The binder covers an acidic surface of a DUF4232 domain-containing protein from an unclassified Streptomyces, where loops rich in glutamate and aspartate flank a few aromatic and aliphatic side chains. All structures and outcomes here are model predictions, not experimental findings.

Target sequence: MDCTEDLLTVVVKKVSSPVNHLLIEAVNKGSRTCVLYEFPYMRFTADREEPVEPVEDSSPNAVVTLVPGATAYAGVTTASTDGSGAASGHRATTFGLVMLTEEDGGDQTEAQIPLPGGSLYVEDDSARVTYWQVSRGDALMW

Starting nanobody (VHH): QVQLQESGGGLVQPGGSLRLSCAASGTTSGLSLAGWYRQAPGKERELVASIISRDTTRYAESVEGRFTISRDNVKNTLYLQMNSLKPEDTAMYYCRDILTQSWGQGTQVTVSS

Predicted complex (target, then binder):
């Protein structure tokens, strides 16, 4: 079965290294194993046409599955370090999340996930998200 | 409310081409997460192609290399270019805006000699 947002506890953490990174942790709170597809579909600005773009090179070699109680990870780069994305910069309090499935999200509605610390500076044009990973180390190396 | 209007279906010979269009009204999102689905008689509805992001599209294995999905954000329209059509592509084709959970009424594609 596909991992949908209602089967997961999603927590977002700010990390001290690398800079300008968030860590998304998704825990299977259900009683059955589910499948994670590709990457979290996410956007910081609700009426923006384009979501945060994935880091294609972070695609794992194998399908990521979550047994009950297991955690998967995605790393998010929120902003550039050289000022190149500053024109798209703003403070966000949440991001919209859709869990991709074999049918591209099924019947899910876009969930609003709180950002740590109440708000964060983000750059919509510079932000990137990894594919789902089985370890936090793999999620944070991008 | 979002309304989706498909067009471009029809009868075509094997090897032919069709271009489906899906015009969206009542939204400003530009069909950010959207796709084309099809349902043949006696079969379940299946995903054909989708746009997930600017640089990320998905295709069913049976249509990859033959079909191309695209989007025109100015016209708020999703397209499916179907080339090298086969009889097994015969189906009712539906567009879907996943973020609003909206479906069109469908357009029939029939590939027959």
């Amino acid at each position: 079965m596909d991992c949908t947002e209602d089967l997961l506890t999603v927590v977002v953490k700010k990390v001290s290294s690398p800079v300008n990174h968030l860590l998304i942790e998704a825990v299977n709170k259900g009683s059955r194993t589910c499948v994670l597809y590709e990457f979290p579909y996410m956007r910081f600005t609700a009426d923006r046409e384009e979501p945060v773009e994935p880091v294609e090179d972070s695609s794992p070699n194998a399908v990521v599955t979550l047994v009950p109680g297991a955690t998967a990870y995605a790393g998010v780069t929120t902003a550039s370090t050289d000022g190149s994305g500053a024109a798209s910069g703003h403070r966000a309090t949440t991001f919209g999340l859709v869990m991709l499935t074999e049918e591209d999200g099924g019947d899910q509605t876009e969930a609003q996930i709180p950002l740590p610390g109440g708000s964060l500076y983000v750059e919509d044009d510079s932000a990137r998200v990894t594919y789902w990973q089985v370890s936090r180390g793999d999620a944070l190396m991008w | 409310q979002v309304q989706l209007q498909e067009s471009g279906g029809g009868l075509v010979q094997p090897g032919g081409s069709l271009r489906l269009s899906c015009a969206a009204s009542g939204t400003t999102s530009g069909l950010s997460l959207a796709g084309w689905y099809r349902q043949a008689p006696g079969k379940e509805r299946e995903l054909v192609a989708s746009i997930i992001s600017r640089d990320t599209t998905r295709y069913a294995e049976s249509v990859e290399g033959r079909f191309t999905i695209s989007r025109d954000n100015v016209k708020n329209t999703l397209y499916l270019q179907m080339n090298s059509l086969k009889p097994e592509d015969t189906a009712m084709y539906y567009c879907r805006d996943i973020l609003t959970q909206s479906w069109g009424q469908g357009t029939q594609v029939t590939v027959s000699s």

Numbering runs sequentially along each chain, not by an antibody scheme. At the start, binder L33 in CDR1 and L99 in CDR3 rest on target Y41, while CDR2 covers target F39 and L100. Binder R58, R71 and R96 pair with target carboxylates. Each step applies its swaps to the baseline, the best design so far.

## Step 1: L33N and T56I

Under L33N and T56I, the predicted interface becomes far weaker. In the baseline, binder L33 lies against target Y41, and binder T56 touches target F39 and hydrogen-bonds to E56. The variant cannot be placed reliably on the target, so contacts cannot show which swap does the damage. Both are dropped.

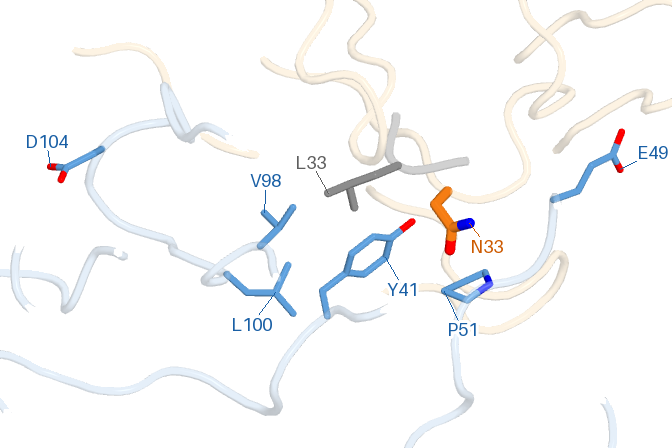
L33N near target Y41, V98 and L100, with the old side chain gray, the new one orange and target residues blue. Each close-up shows one of several predicted models, with close polar atoms joined by dashes; only those that persist from model to model count as bonds in the text.

## Step 2: T56W

T56W yields a binder predicted to grip the target more firmly. This CDR2 position keeps its contacts with target F39 and E56, and the indole also reaches target E38 and P54 and hydrogen-bonds to Y131. Covering more of this partly nonpolar patch plausibly explains the gain. W56 enters the baseline.

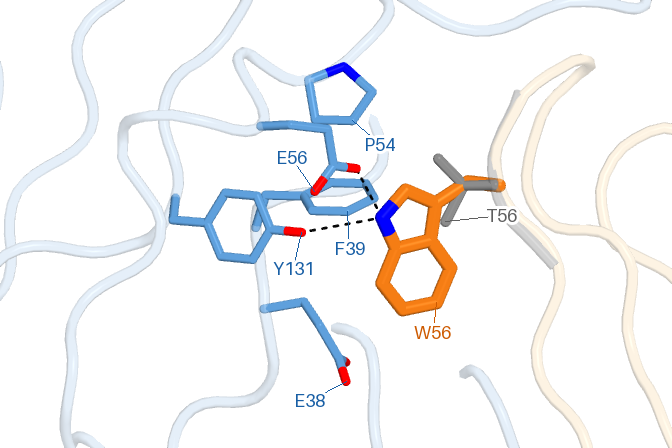
T56W with target E38, F39, P54, E56 and Y131.

## Step 3: W56V

W56V raises predicted affinity above the baseline. Valine keeps the packing against target F39 and P54, but gives up E38 and the hydrogen bonds to E56 and Y131. Those bonds appear dispensable, and a compact nonpolar group may sit more easily against the phenylalanine and proline rings. V56 carries forward.

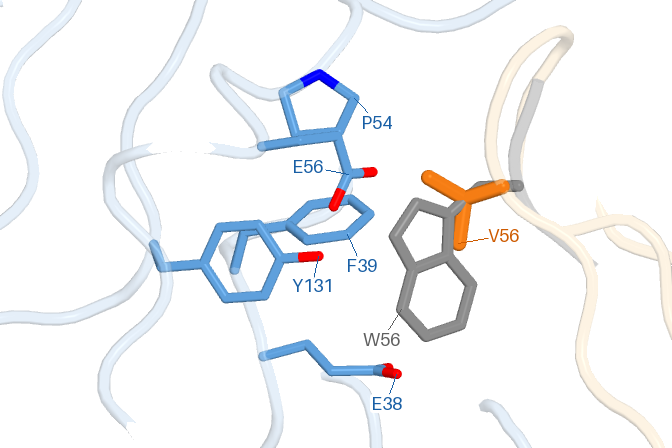
W56V with target E38, F39, P54, E56 and Y131.

## Step 4: T28I

The effect of T28I on modelled binding is neutral. Binder T28, in CDR1, only grazes target D47, and isoleucine finds no lasting partner. The position seems too peripheral for added hydrophobicity to matter, and T28 stays.

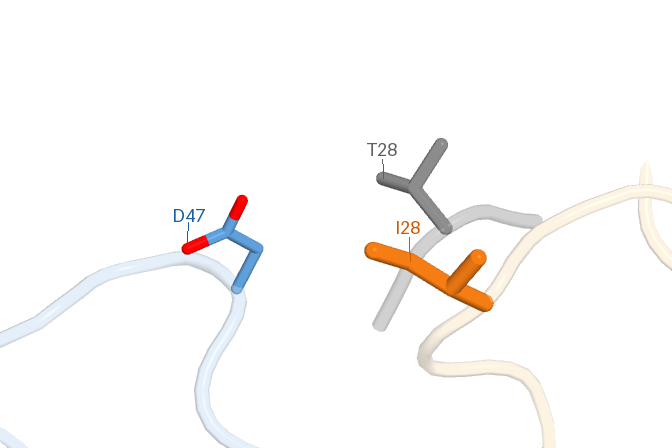
T28I with target D47.

## Step 5: D55R

The D55R variant is essentially unchanged in predicted binding. Binder D55, in CDR2, sits beside the like charge of target E53. Arginine removes that pairing but approaches target R128, so it may trade one repulsion for another. The baseline keeps D55.

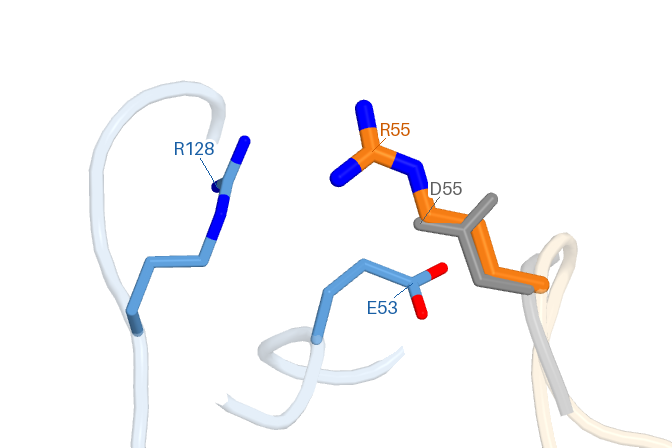
D55R with target E53 and R128.

## Step 6: L99F

Under L99F, the modelled interface weakens. Binder L99 touches only target Y41, whereas phenylalanine also reaches M42, R43, P51, V98 and E110. However, binder L33 loses target Y41, and binder S53 loses target P51 and its hydrogen bond to E53. The ring may win its contacts by unsettling others. L99 stays.

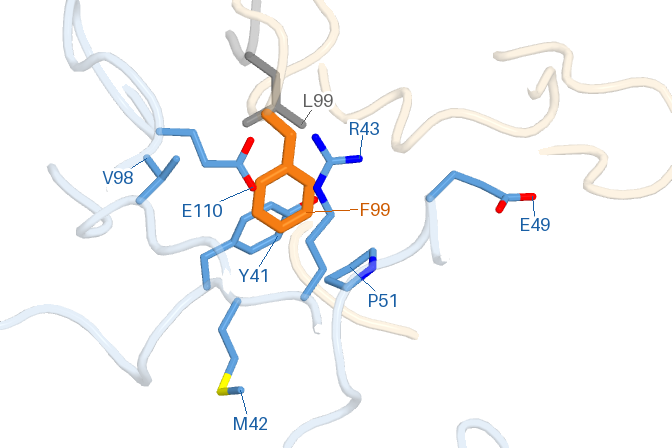
L99F with target Y41, M42, R43, P51, V98 and E110.

## Step 7: R54Y and R96S

R54Y with R96S yields a binder expected to hold the target less firmly. In CDR2, tyrosine keeps the backbone hydrogen bond to target E53 but loses the salt bridge to E50. In CDR3, serine gives up the salt bridge to target D107 and the hydrogen bond to the G106 backbone. Removing positive charge from an acidic interface is a likely cost, though neither swap is isolated. Both arginines remain.

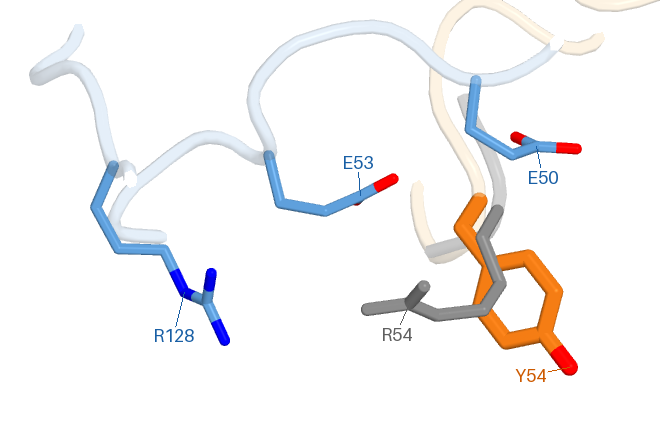
R54Y with target E50, E53 and R128.

## Step 8: G30N and I98V

G30N and I98V together raise computed affinity. Binder position 30, in CDR1, only brushes target E49 before and after. In CDR3, the shorter valine keeps target G105 and releases D104, while binder framework Y37 settles against target E103. These small shifts do not clearly explain the gain or assign it to either swap. Both join the baseline.

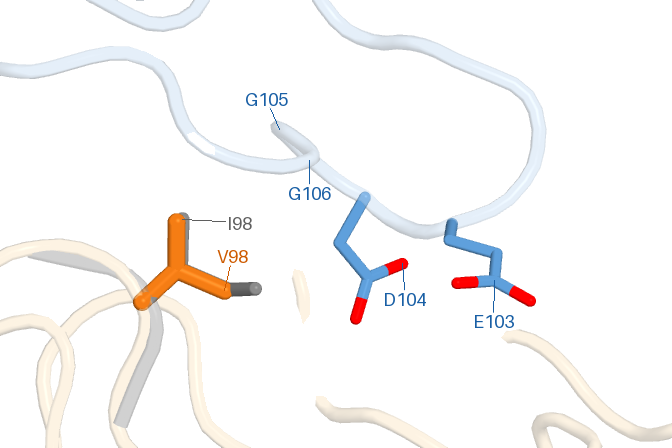
I98V with target E103, D104, G105 and G106.

## Step 9: L33S and V56W

The effect of L33S with V56W on predicted binding is detrimental. Binder L33 now nestles among target Y41, V98, L100 and D104, and serine retains only Y41, adding a hydrogen bond to it. Binder W56 recovers its contacts from step 2, but it has already fared worse than valine in step 3. Lost nonpolar packing and the returning bulk may both contribute. Neither swap is kept.

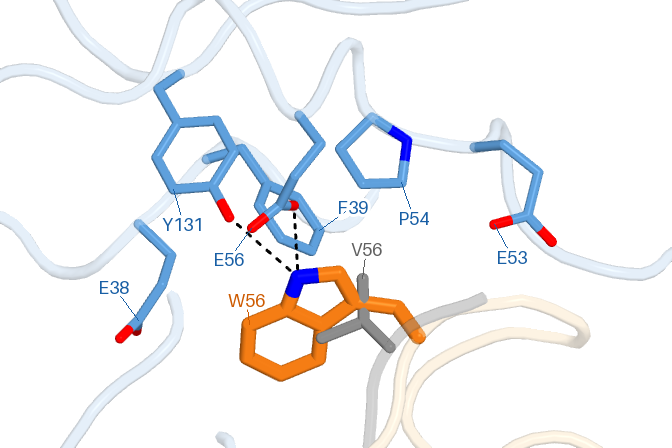
V56W with target E38, F39, P54, E56 and Y131.

## Step 10: N30D and R58Y

The variant with N30D and R58Y is severely impaired in modelled binding. Binder R58, in CDR2, forms salt bridges with target E38 and D104 and hydrogen-bonds to the backbone of T101 and E102. Tyrosine cannot supply that charge, and binder D30 would put an acid near target E49. Either could hurt, but there is no dependable bound structure to check. The baseline stands.

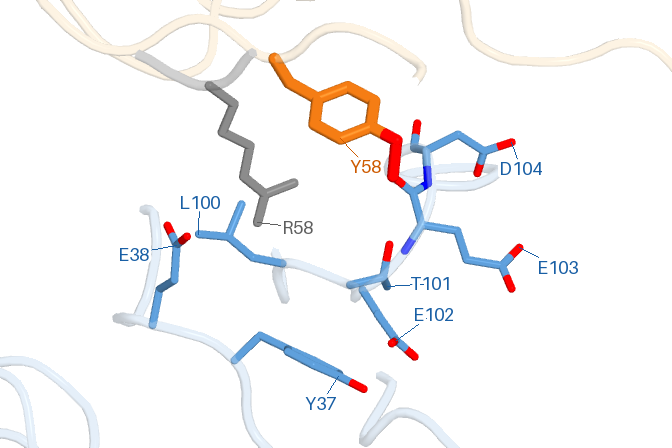
R58Y with target E38, T101, E102 and D104.

## Step 11: D55E

Under D55E, the predicted interface is neither stronger nor weaker. Glutamate repeats what aspartate does at target E53, with the same packing, backbone hydrogen bond and nearby like charge. A bond made through the backbone should care little about side-chain length. D55 stays.

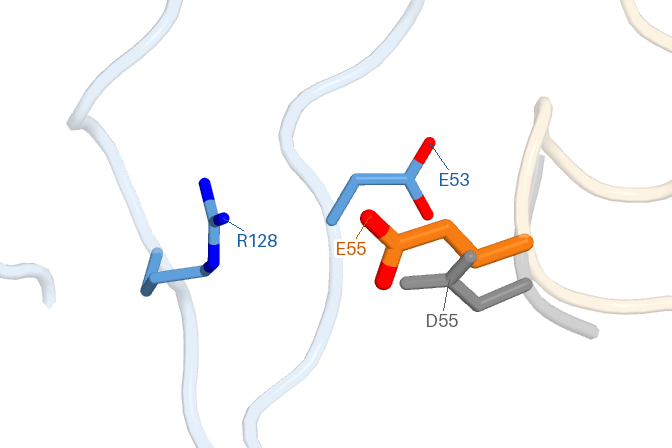
D55E with target E53 and R128.

## Step 12: L99Y

L99Y yields a binder with a looser predicted grip. Tyrosine leaves target Y41 and instead touches and hydrogen-bonds to target R43 and E110. These polar contacts apparently fail to replace the fit of leucine against Y41. As with phenylalanine, an aromatic ring reaches more of the target without benefit, and L99 is retained.

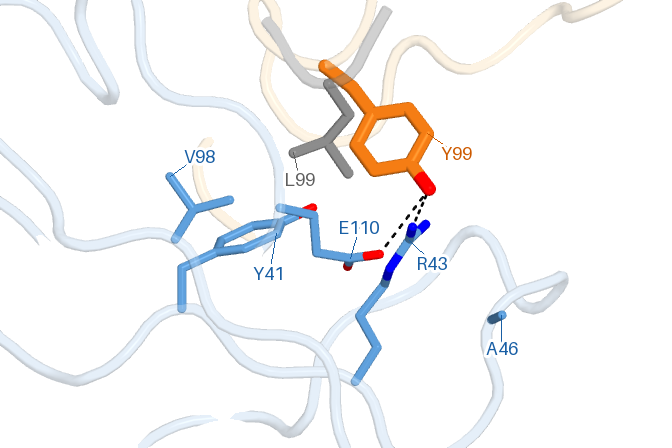
L99Y with target Y41, R43 and E110.

## Step 13: S32Q and L99Q

S32Q and L99Q lower computed affinity relative to the baseline. In CDR1, binder Q32 exchanges a hydrogen bond to target R43 for bonds to Y41 and the E49 backbone. Binder Q99 only skims target Y41 and its neighbours. Losing the leucine packing is a plausible cause, in line with the other swaps there, but Q32 may share the blame. Both are discarded.

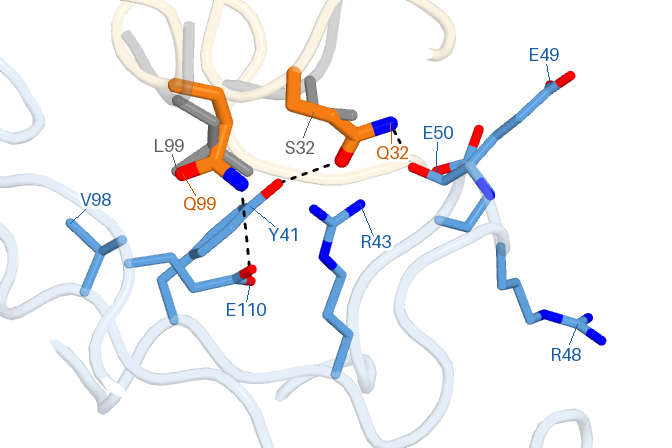
S32Q and L99Q with target Y41, R43, E49, V98 and E110.

## Step 14: V56I

The effect of V56I on predicted binding is neutral. Isoleucine covers target F39 and P54 as valine does, and its extra reach to E56 brings no clear benefit. V56 stays. This tolerance points toward L33N as the main problem in step 1, although the surrounding design has since changed.

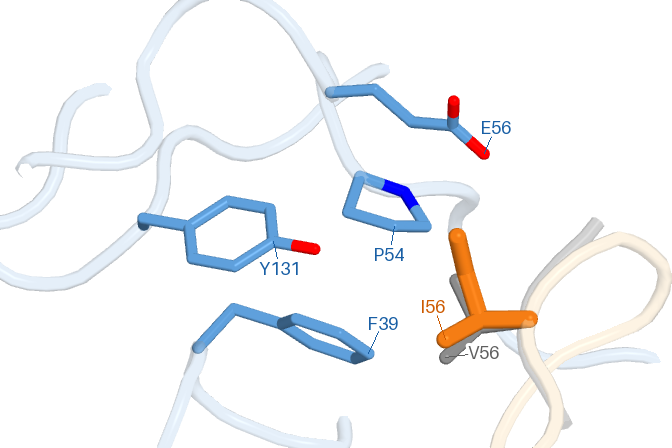
V56I with target F39, P54 and E56.

## Step 15: S32T and I52L

The variant with S32T and I52L is improved in modelled binding. Binder T32 hydrogen-bonds to target Y41, where serine bonds to R43. In CDR2, binder L52 keeps target L100 and exchanges F39 and D104 for E38. Both swaps preserve side-chain chemistry while altering shape, so a better fit is plausible, but their shares cannot be separated. Both enter the baseline.

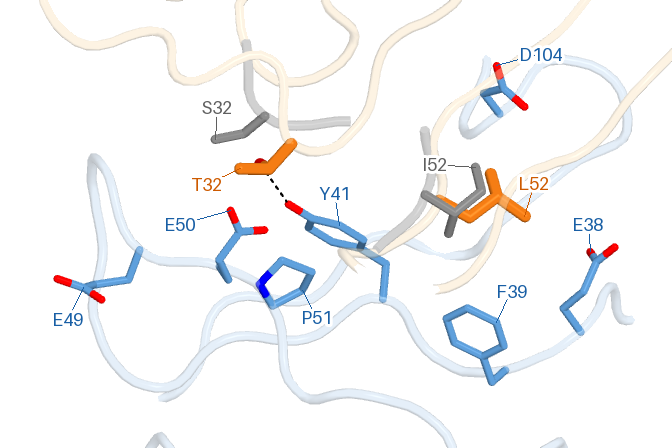
I52L and S32T with target E38, F39, Y41 and D104.

## Step 16: D55R

Under D55R, on the updated baseline, the predicted interface is about as strong as before. Arginine keeps the backbone hydrogen bond and packing with target E53, and again comes close to target R128. With a neighbour of each sign, this site seems to favor neither charge. D55 remains.

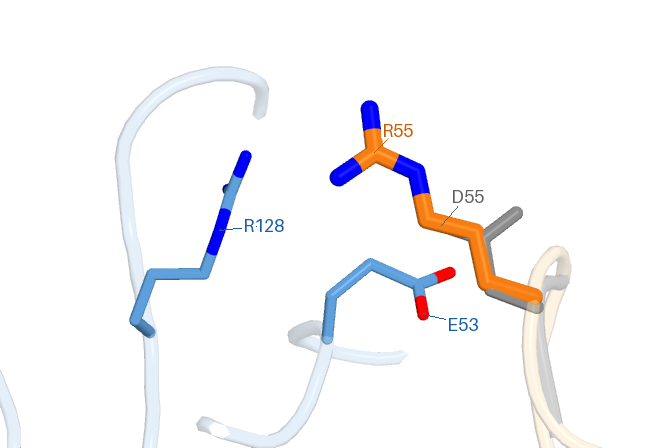
D55R with target E53 and R128.

## Step 17: L52I and R54A

L52I with R54A yields a binder predicted to grip less firmly. Binder I52 shifts from target E38 back to F39 and keeps L100. Binder A54 retains the backbone hydrogen bond to target E53 but loses the packing against E50 and E53, and binder N73 loses its hydrogen bond to target E50. Uncovering these glutamates may be the cost, though the reversal at 52 could also matter. Neither swap is kept.

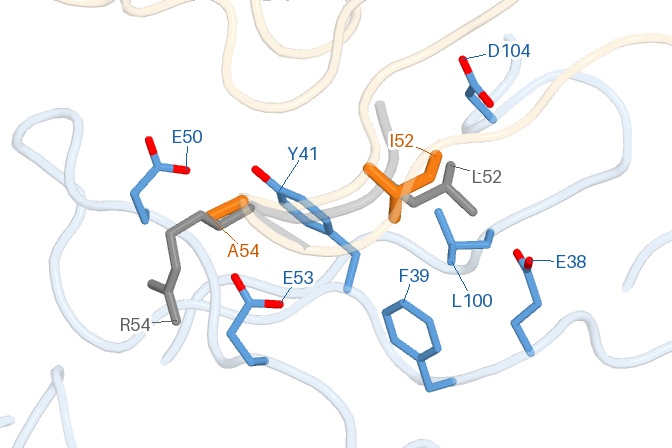
L52I and R54A with target E38, F39, E50, E53 and L100.

## The resulting design

The best design is the baseline set in step 15. It carries G30N, S32T, I52L, T56V and I98V, and is predicted to bind far better than the start, with a confidently modelled interface.

Final sequence: QVQLQESGGGLVQPGGSLRLSCAASGTTSNLTLAGWYRQAPGKERELVASILSRDVTRYAESVEGRFTISRDNVKNTLYLQMNSLKPEDTAMYYCRDVLTQSWGQGTQVTVSS

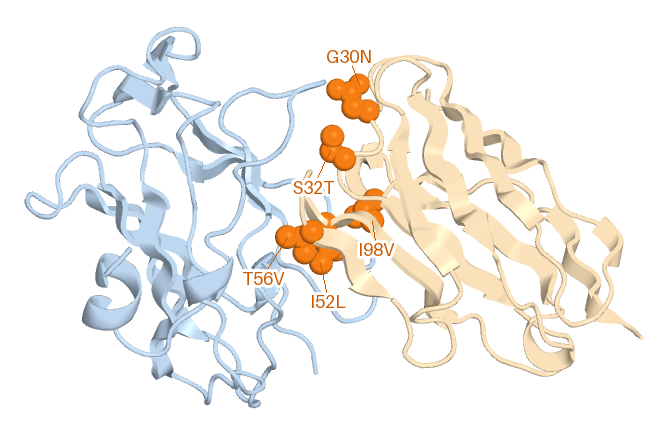
The whole final complex, with the target pale blue, the binder pale orange and side chains that differ from the start as orange spheres.

## What this target wants

The predictions favor aliphatic side chains of modest size over the target's nonpolar residues. Binder L33 and L99 cover target Y41, binder L52 meets target L100, and valine or isoleucine at binder 56 covers target F39 and P54. Binder T32 bonds to target Y41 and binder V98 lies against target D104 and G105, although these two, like L52, are supported only as parts of paired swaps.

Around this packing, the favored designs meet the acidic loops with arginines and hydrogen-bond donors. Binder R58 bridges target E38 and D104, binder R54 and R71 engage target E50, and binder R96 bonds to the backbone of target G106. Binder Y37, S50 and S53 hydrogen-bond to target E103, D104 and E53, respectively. Every variant that removes binder R54, R58 or R96 fares worse, always alongside a second swap.

The predictions argue against aromatic rings at binder 99 and, less directly, against polar replacements for L33 or L99. Changing charge or length at binder 55, or adding hydrophobicity at 28, makes little difference. Overall, they favor a compact fit that preserves neighbouring contacts over a larger side chain that simply touches more of the target.